The target is a DUF982 domain-containing protein from the Rhizobium/Agrobacterium group.

Target sequence: MHPNEIPKPTEIEWQPVMVTFPDGRVHKICGPLEAFEVLSCEPEDKLYLNAKLCCRLAMERKMSADKARLAFIAATLERMLKVV

Starting antibody Fv, numbered sequentially along each chain: VH: QVQLTESGPGLVAPSQSLSITCTVSGFSLTDLIVHWVRQPPGKGLEWLVVIFFAGRKYYNSALKSRLSISKDNSKSQVFLKMNSLQTDDTAMYYCARLMSMRYWGQGTTLTVSS VL: DIELTQSPATLSVTPGDSVSLSCRASQSVSNKLHWYQQKSHESPRLLIKYTSQSVSGIPSRFSGSGSGTDFTLSINSVETEDFGMYFCQQSRYGAYTFGGGTKLEIK

Modelled complex:
């Protein structure tokens, strides 16, 4: 293995996060790329921008997947509360 | 709203090079994941290449020696180059955004013919 | 490269029928399998992402299931507008390959 190989973004996974959307469907989010795409389909929001940055950093191996996962959970919890 | 528009030369001769452009509106290119996908007439979809928001690139292994991709953030453009064109490179060429390819352009036709 | 095998190649049905389209991967792609519809002279349209996630603007009659190597797109009560080509695509490993497609046509 070459020392300069960088893992592909799709190869990074985390312990799944279950997210309930306003339409009642539950989506299982298995990693930072999937999370980034969920957030990219939503209107811009300060918490979403932070979570997207953390997911990008995790995909670039500049932040742990666990820290990015926590940022994603925080962003989605705030938005789900607003839907109620 | 996100829009993607492909533009290219339309017709090229064999052995020449292709250069086609995907122009993206509605979002910053620094946040975009952009693919190129082609479809020969009457055939299925063939994934070619992706460029990620930090500039990291991944290529179809069978075509990697002939492909390059780049972007210009100030113009919101992604460029596909393909060398050594042959008639079987004739296809509709699409750009698409996100890993799940949520947003697609309308495509631009490339015909490779003498 | 991951090979995606779609079956059947052609599916002939009457509007109102419920159908299932199969996509099988040569090795596990986790949940990273997506489904697209393509009608004549149109760009592909994303129907289902990450195996079973809904996509805004897609009718609820479309649903997805499966995991690992075996995936299914289901269309409950096919409508005339649903006829066309259907492709699966995986994003676990590059190349990020498409399946060969299933043609859904009127019987």
């Amino acid at each position: 293995m070459h020392p300069n190989e960088i893992p592909k973004p799709t190869e990074i996974e985390w312990q799944p996060v279950m997210v309930t959307f306003p339409d009642g469907r539950v989506h299982k989010i298995c990693g930072p790329l999937e999370a980034f795409e969920v957030l990219s389909c939503e209107p811009e929001d300060k918490l979403y921008l932070n979570a997207k940055l953390c997911c990008r950093l995790a995909m670039e191996r500049k932040m742990s997947a666990d820290k990015a996962r926590l940022a994603f959970i925080a962003a989605t919890l705030e938005r789900m509360l607003k839907v109620v | 709203q996100v829009q993607l528009t492909e533009s290219g030369p339309g017709l090229v001769a064999p052995s020449q090079s292709l250069s086609i452009t995907c122009t993206v509106s509605g979002f910053s290119l620094t946040d975009l994941i952009v693919h190129w996908v082609r479809q020969p007439p009457g055939k299925g979809l063939e994934w070619l290449v992706v460029i990620f928001f930090a500039g990291r690139k991944y290529y179809n292994s069978a075509l990697k020696s002939r492909l390059s991709i780049s972007k210009d953030n100030s113009k919101s453009q992604v460029f596909l180059k393909m060398n050594s064109l042959q008639t079987d490179d004739t296809a509709m060429y699409y750009c698409a955004r996100l890993m799940s390819m949520r947003y697609w352009g309308q495509g631009t036709t490339l015909t490779v013919s003498s | 490269d991951i090979e995606l095998t779609q079956s059947p190649a052609t599916l002939s049905v009457t509007p109102g029928d419920s159908v299932s389209l199969s996509c099988r991967a040569s090795q596990s792609v986790s949940n990273k399998l997506h489904w697209y519809q393509q009608k004549s002279h149109e760009s592909p349209r994303l129907l289902i992402k990450y195996t079973s996630q809904s996509v805004s603007g897609i009718p609820s009659r479309f649903s997805g299931s499966g995991s690992g190597t075996d995936f299914t797109l289901s269309i409950n009560s096919v409508e005339t507008e649903d006829f066309g080509m259907y492709f699966c695509q995986q994003s676990r490993y590059g190349a990020y390959t498409f399946g060969g497609g299933t043609k859904l046509e009127i019987k």

All structures and effects on binding here are a prediction model's plausible guesses, and none was measured.

Design 1 made VH Phe52Trp and VH Tyr58Phe, and ranked level with its parent, the starting Fv. In CDR-H2, the larger ring at 52 spread from target Pro9 to Thr10, Leu33 and Met59, while Phe58 lay against target Lys8 and Pro9 just as the tyrosine had. VH Leu98 and Met99 lost some packing, which may have cancelled any benefit. The edits were dropped.

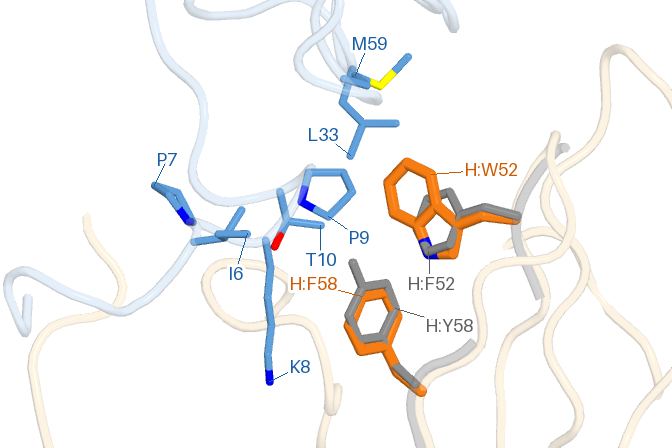
VH Phe52Trp and Tyr58Phe near target Lys8, Pro9 and Thr10, with old side chains gray, new ones orange and target residues blue. Dashes in these pictures mark polar contacts in a single prediction; the discussion ignores those that don't recur across predictions.

Design 2 combined VH Leu98Gly, VL Ser30Pro and VL Tyr96His, for a predicted loss. In the parent, these residues had respectively rested against target Glu37, hydrogen-bonded to Glu13 and covered Thr10. Glycine removes a packing side chain and proline removes a hydroxyl, but the variant could not be placed reliably, so the cause stayed open.

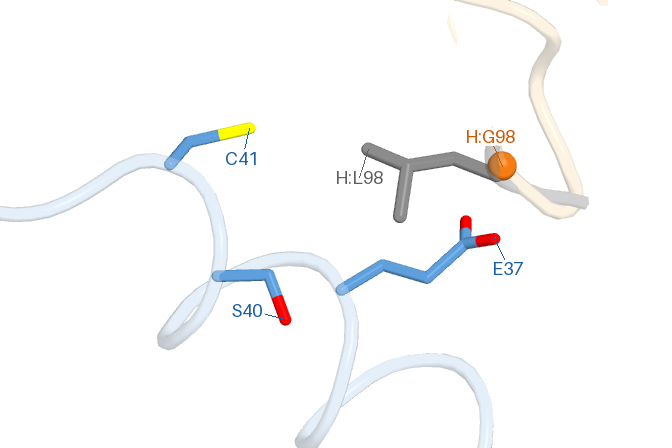
VH Leu98Gly, overlaid on the parent's pose, near target Glu37, Ser40 and Cys41.

Design 3, with VH Met99Ala and VL Gln53Tyr, scored even with the parent. Ala99 in CDR-H3 still reached target Leu33 but gave up the contacts with Thr10 and Glu37. Tyr53 in CDR-L2 kept the contact with target His27 and the hydrogen bond to the Lys28 backbone, trading a bond to Glu34 for packing against Lys28. Neither edit was kept.

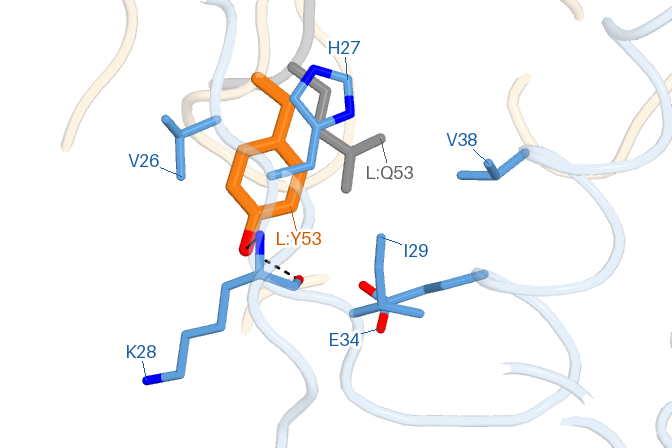
VL Gln53Tyr beside target His27, Lys28 and Glu34.

Design 4 tried VL Gly94Ala and VL Tyr96His in CDR-L3, with no real change in the prediction. Gly94 had only grazed target Lys8, Tyr96 had leaned on Thr10, and neither replacement held a consistent contact. The tyrosine's packing therefore seemed dispensable in this parent, which stayed in place.

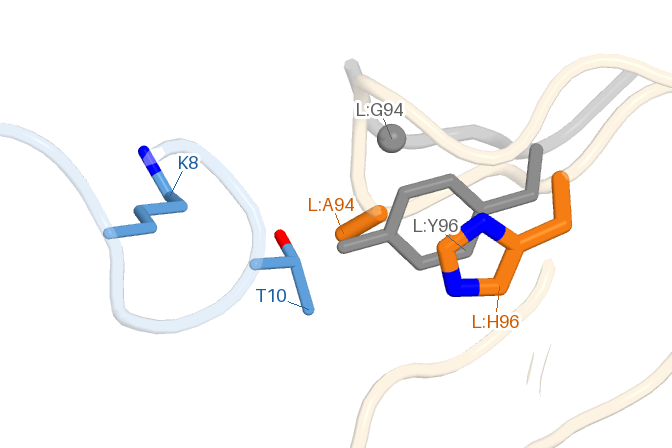
VL Gly94Ala and Tyr96His near target Lys8 and Thr10.

Design 5 carried VH Asp31Ser and VH Arg56Lys and came out neither ahead nor behind. Position 31 in CDR-H1 lost its salt bridge to target Lys52 and merely brushed Phe36, while VH Lys56 gave up the arginine's faint contacts. That salt bridge apparently mattered little here, perhaps because surface ion pairs compete with water.

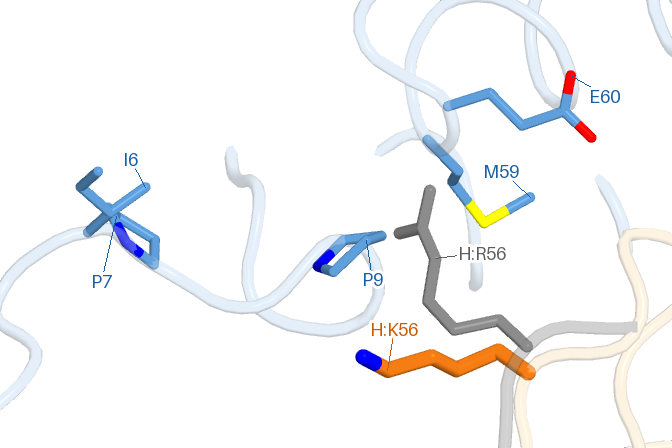
VH Arg56Lys near target Pro7, Pro9, Met59 and Glu60.

Design 6 paired VH Phe52Trp with VL Gly94Asp and ranked better. Asp94 turned a glancing contact with target Lys8 into a salt bridge, and Trp52 lay against target Thr10 where phenylalanine had met Pro9. VH Ile33 also reached target Phe36, and VL Ser54 gained backbone hydrogen bonds to Arg25 and His27. Since tryptophan had brought no gain in design 1, the new charge pair was a plausible contributor, though it was never tested alone. This became the parent.

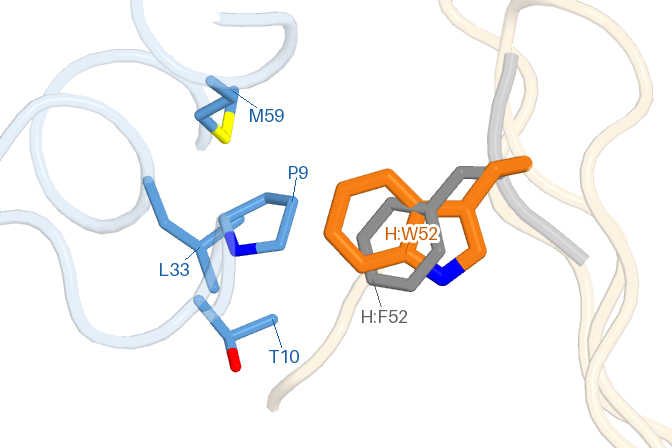
VH Phe52Trp beside target Pro9, Thr10, Leu33 and Met59.

Design 7 introduced VH Asp31Phe and VL Tyr50Arg, and the predicted loss was large. No dependable pose emerged. Asp31 had sat against target Phe36 and paired with Lys52, while Tyr50 had lain across the helix at target Glu34 and Glu37, hydrogen-bonding to the latter. Arginine matches those acids in charge but may be a poor substitute for a flat ring. Phenylalanine could equally have crowded a site where small serine had been tolerated.

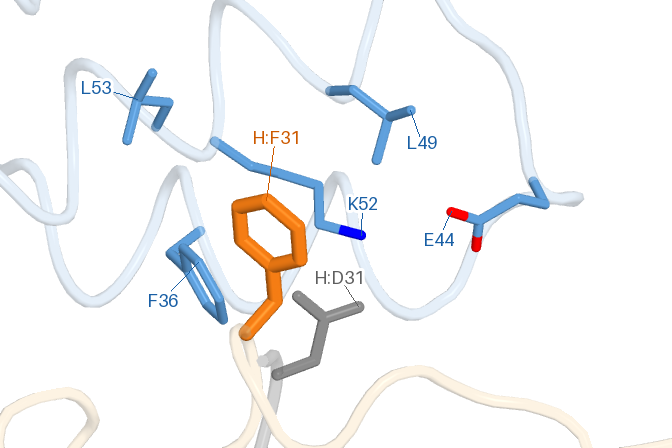
VH Asp31Phe near target Phe36, Glu44 and Lys52.

Design 8 brought together VH Phe53Ile, VH Met99Pro and VL Arg92Tyr. It scored far below the parent, with its placement uncertain. Phe53 had covered target Phe36, Arg56 and Met59, a broad patch for isoleucine to fill. Met99 had hydrogen-bonded through its backbone to target Glu37, and proline has no amide hydrogen to donate. Arg92 had formed a salt bridge with target Glu11, which tyrosine cannot. Any of these could have been responsible.

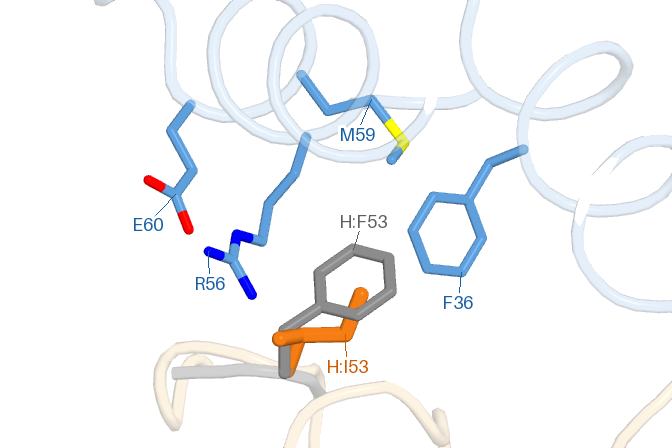
VH Phe53Ile near target Phe36, Arg56, Met59 and Glu60.

Design 9, VL Lys32Ser with VL Val55Ile, also came out far behind in the prediction and had no trustworthy pose. Lys32 in CDR-L1 had formed a salt bridge with target Glu13, whereas Val55 had only skimmed Arg25. Removing a positive charge from beside an acidic stretch looked the likelier cause, although the edits were not separated.

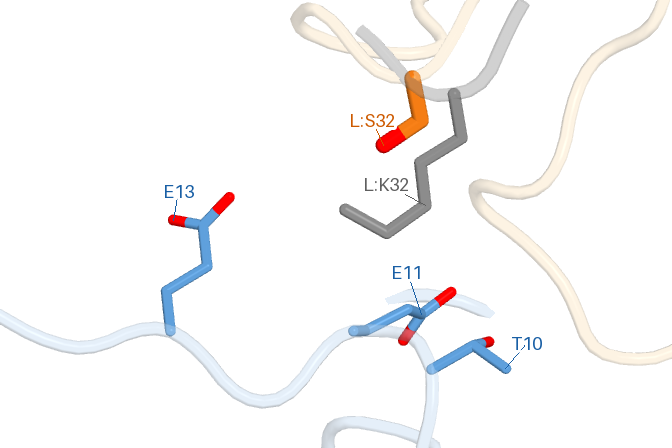
VL Lys32Ser near target Thr10, Glu11 and Glu13.

Design 10 made VH Val34Leu and VL Asn31Gln, giving a predicted gain. In the parent, Asn31 hardly reached target Glu34, and glutamine, one methylene longer, made a hydrogen bond to it. VH position 34 stayed clear of the target, so any effect from it was presumably indirect. VH Asp31 also gained a salt bridge to target Arg56, while VH Phe53 and VL Tyr50 lost some packing. Both edits were carried forward.

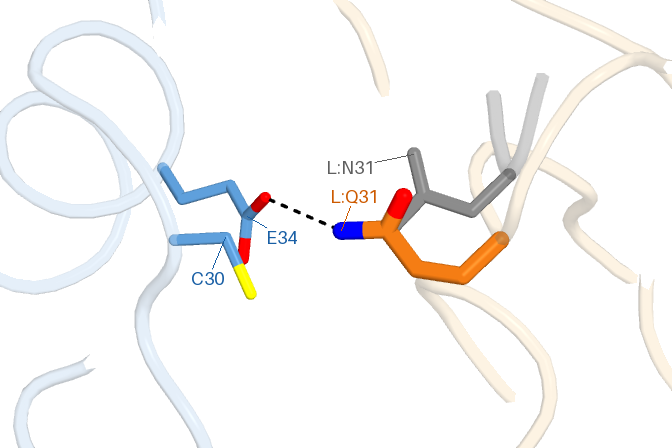
VL Asn31Gln beside target Cys30 and Glu34.

Design 11 tested VH Trp52Phe and VL Gln53Arg and ranked far worse. The smaller ring kept target Pro9 but lost Thr10 and Leu33. Arg53 formed a salt bridge with target Glu34 but abandoned His27 and the Lys28 backbone, and neighboring VL Ser54 lost its backbone bond to Arg25. The new ion pair apparently could not make up for a looser hold on the target's strand, a smaller ring, or both.

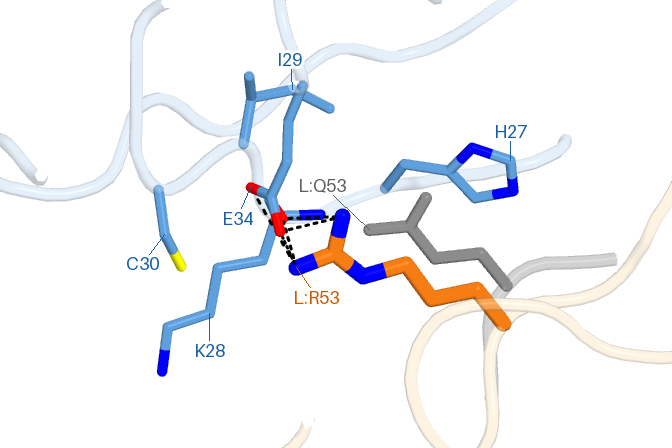
VL Gln53Arg near target His27, Lys28 and Glu34.

Design 12 changed three VL residues, Gln53Asn, Val55Gln and Tyr96Phe, and came out ahead in the prediction. The shorter amide at 53 preserved the contacts with target His27 and the Lys28 backbone. Gln55 only brushed target Arg25 and His27, while Phe96 settled against Thr10, which the tyrosine had scarcely reached in this parent. VH Phe53 regained target Phe36, VL Tyr50 regained its packing against Glu37, and VL Ser30 hydrogen-bonded to Glu13. This suggested a better overall fit, with no single edit to credit, and the design became the parent.

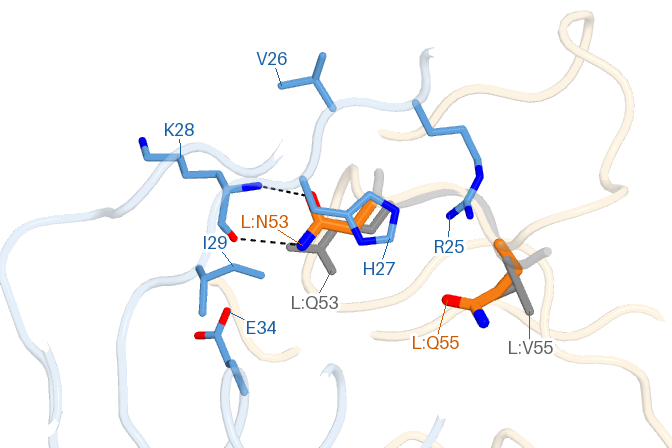
VL Gln53Asn and Val55Gln along target Arg25, His27 and Lys28.

Design 13 combined VH Thr30Ala with VL Asn53Gln and scored below the parent. Both positions kept their contacts, with VH 30 bonding to target Arg56 through its backbone, which needs no particular side chain. Further away, VH Tyr103 left target Cys41 and VL Ser30 lost its bond to Glu13. The edited sites themselves did not explain the loss.

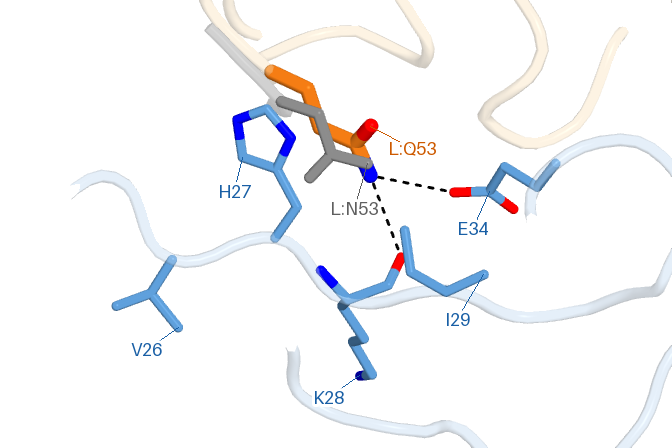
VL Asn53Gln beside target His27, Lys28 and Glu34.

Design 14 paired VH Met99Ala with VL Asn53Gln, and the ranking hardly moved. Alanine retained both the contact with target Leu33 and the backbone bond to Glu37, suggesting that the long methionine side chain was optional. Gln53 held the strand as asparagine had, while VH Phe53 exchanged target Phe36 for Glu60. The parent was retained.

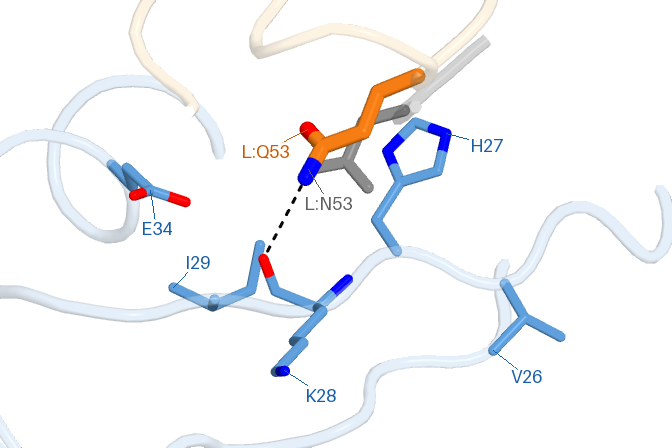
VL Asn53Gln near target Val26, His27 and Lys28.

Design 15 put VH Thr30Ala, VH Met99Ala and VL Asn53Gln together and scored on a par with the parent. Each edited position kept its contacts, though VH Asp31 came close to the like-charged target Glu44. Adding Thr30Ala to design 14 thus made little evident difference, which argued against blaming it alone for design 13.

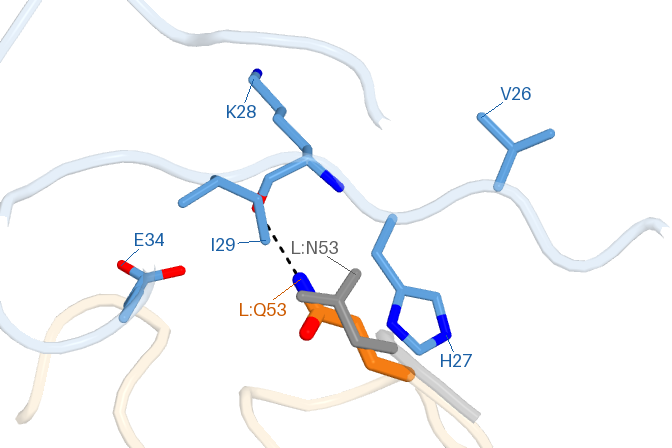
VL Asn53Gln alongside target His27, Lys28 and Ile29.

Design 16 used VL Asn53Lys and VL Ser56Trp, and the result was a predicted loss. Lys53 kept the strand contacts and added a salt bridge to target Glu34, and Trp56 lay against target Asp23, which serine had only grazed. However, VL Gln31 lost its bond to Glu34, and VL Ser30 and Ser54 lost theirs to target Glu13 and His27. Lysine may have competed with Gln31 for the same acid, or the bulky tryptophan may have nudged the loop.

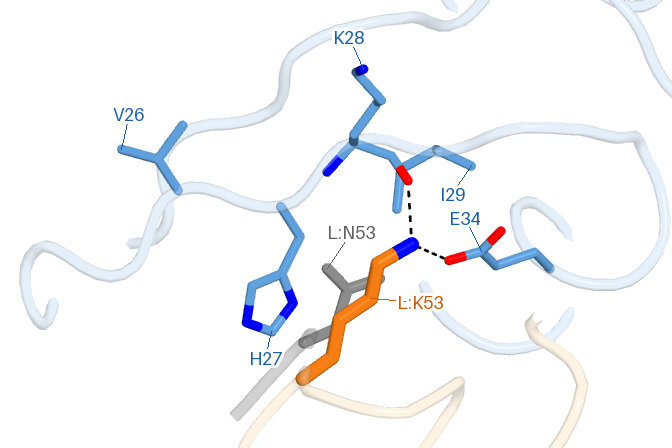
VL Asn53Lys near target His27, Lys28 and Glu34.

Design 17 made VH Arg102Gln and VL Asn53Gln and ranked worse. Gln53 again kept its contacts, and Gln102 lost only a marginal touch on target Cys41. CDR-H3 packing shifted, however, as VH Leu98 and Met99 released target Glu37 and Leu33 while VH Ser100 and Met101 moved against the helix. Arg102 may have helped to shape that loop.

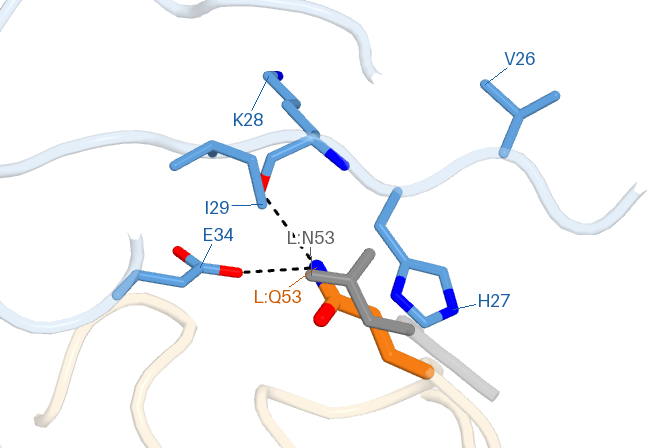
VL Asn53Gln next to target His27, Lys28 and Glu34.

Design 18, VH Met99Ala with VL Gln55Leu, was predicted to be about equal to the parent. Ala99 again kept target Leu33 and Glu37, and Leu55 merely skimmed target Arg25, losing the glutamine's faint contact with His27. Both positions seemed to have some latitude, and neither edit was adopted.

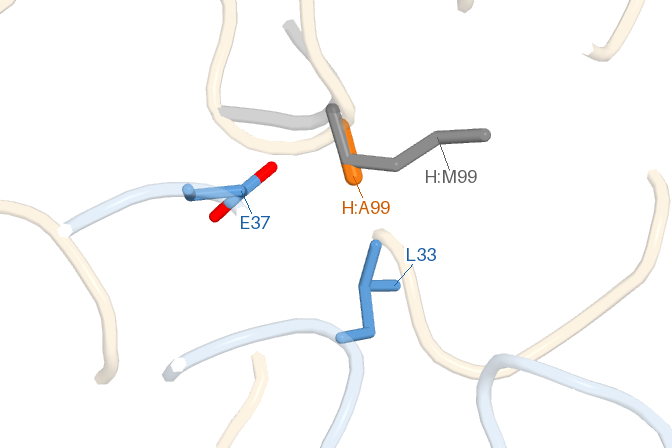
VH Met99Ala beside target Leu33 and Glu37.

The best overall was design 12, which ranked far better than the start and had a confidently predicted interface. It carried VH Val34Leu and Phe52Trp, plus VL Asn31Gln, Gln53Asn, Val55Gln, Gly94Asp and Tyr96Phe.

Final sequence: VH: QVQLTESGPGLVAPSQSLSITCTVSGFSLTDLILHWVRQPPGKGLEWLVVIWFAGRKYYNSALKSRLSISKDNSKSQVFLKMNSLQTDDTAMYYCARLMSMRYWGQGTTLTVSS VL: DIELTQSPATLSVTPGDSVSLSCRASQSVSQKLHWYQQKSHESPRLLIKYTSNSQSGIPSRFSGSGSGTDFTLSINSVETEDFGMYFCQQSRYDAFTFGGGTKLEIK

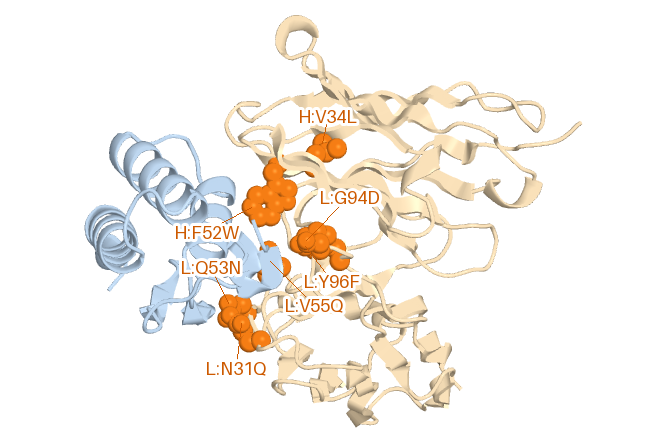
The whole final complex, with the target pale blue, the binder pale orange and side chains that differ from the start as orange spheres.

The predictions favored a binder that wrapped the target helix around Glu34 and Glu37 with packing and hydrogen bonds. VL Tyr50 and Gln31, VH Leu98 and Ser100, and the backbone of VH 99 did that work, with either methionine or alanine acceptable at 99. Aromatic rings suited the neighboring surfaces: VH Phe53 on target Phe36, Arg56 and Met59, VH Trp52 at Pro9, and VL Phe96 at Thr10.

Around the edges, they favored positive VL Lys32 and Arg92 facing target Glu13 and Glu11. Aspartate fitted at VL 94 beside target Lys8, although that salt bridge was only a packing contact in the final model. VH Asp31 paired with target Lys52 and Arg56, but serine had been tolerated there early on. The target strand from Arg25 to Lys28 was best served by an uncharged hydrogen-bonding residue at VL 53 and the backbone of VL 54.

The edits to avoid, on these predictions, were a positive charge at VL 50 or 53, proline at VH 99 or VL 30, a bulky ring at VH 31 or VL 56, shrinking VH Trp52, Phe53 or Leu98, and removing the charge of VL Lys32, VL Arg92 or VH Arg102. Each was tested only alongside other edits, so these remain cautions about combinations rather than verdicts on single residues.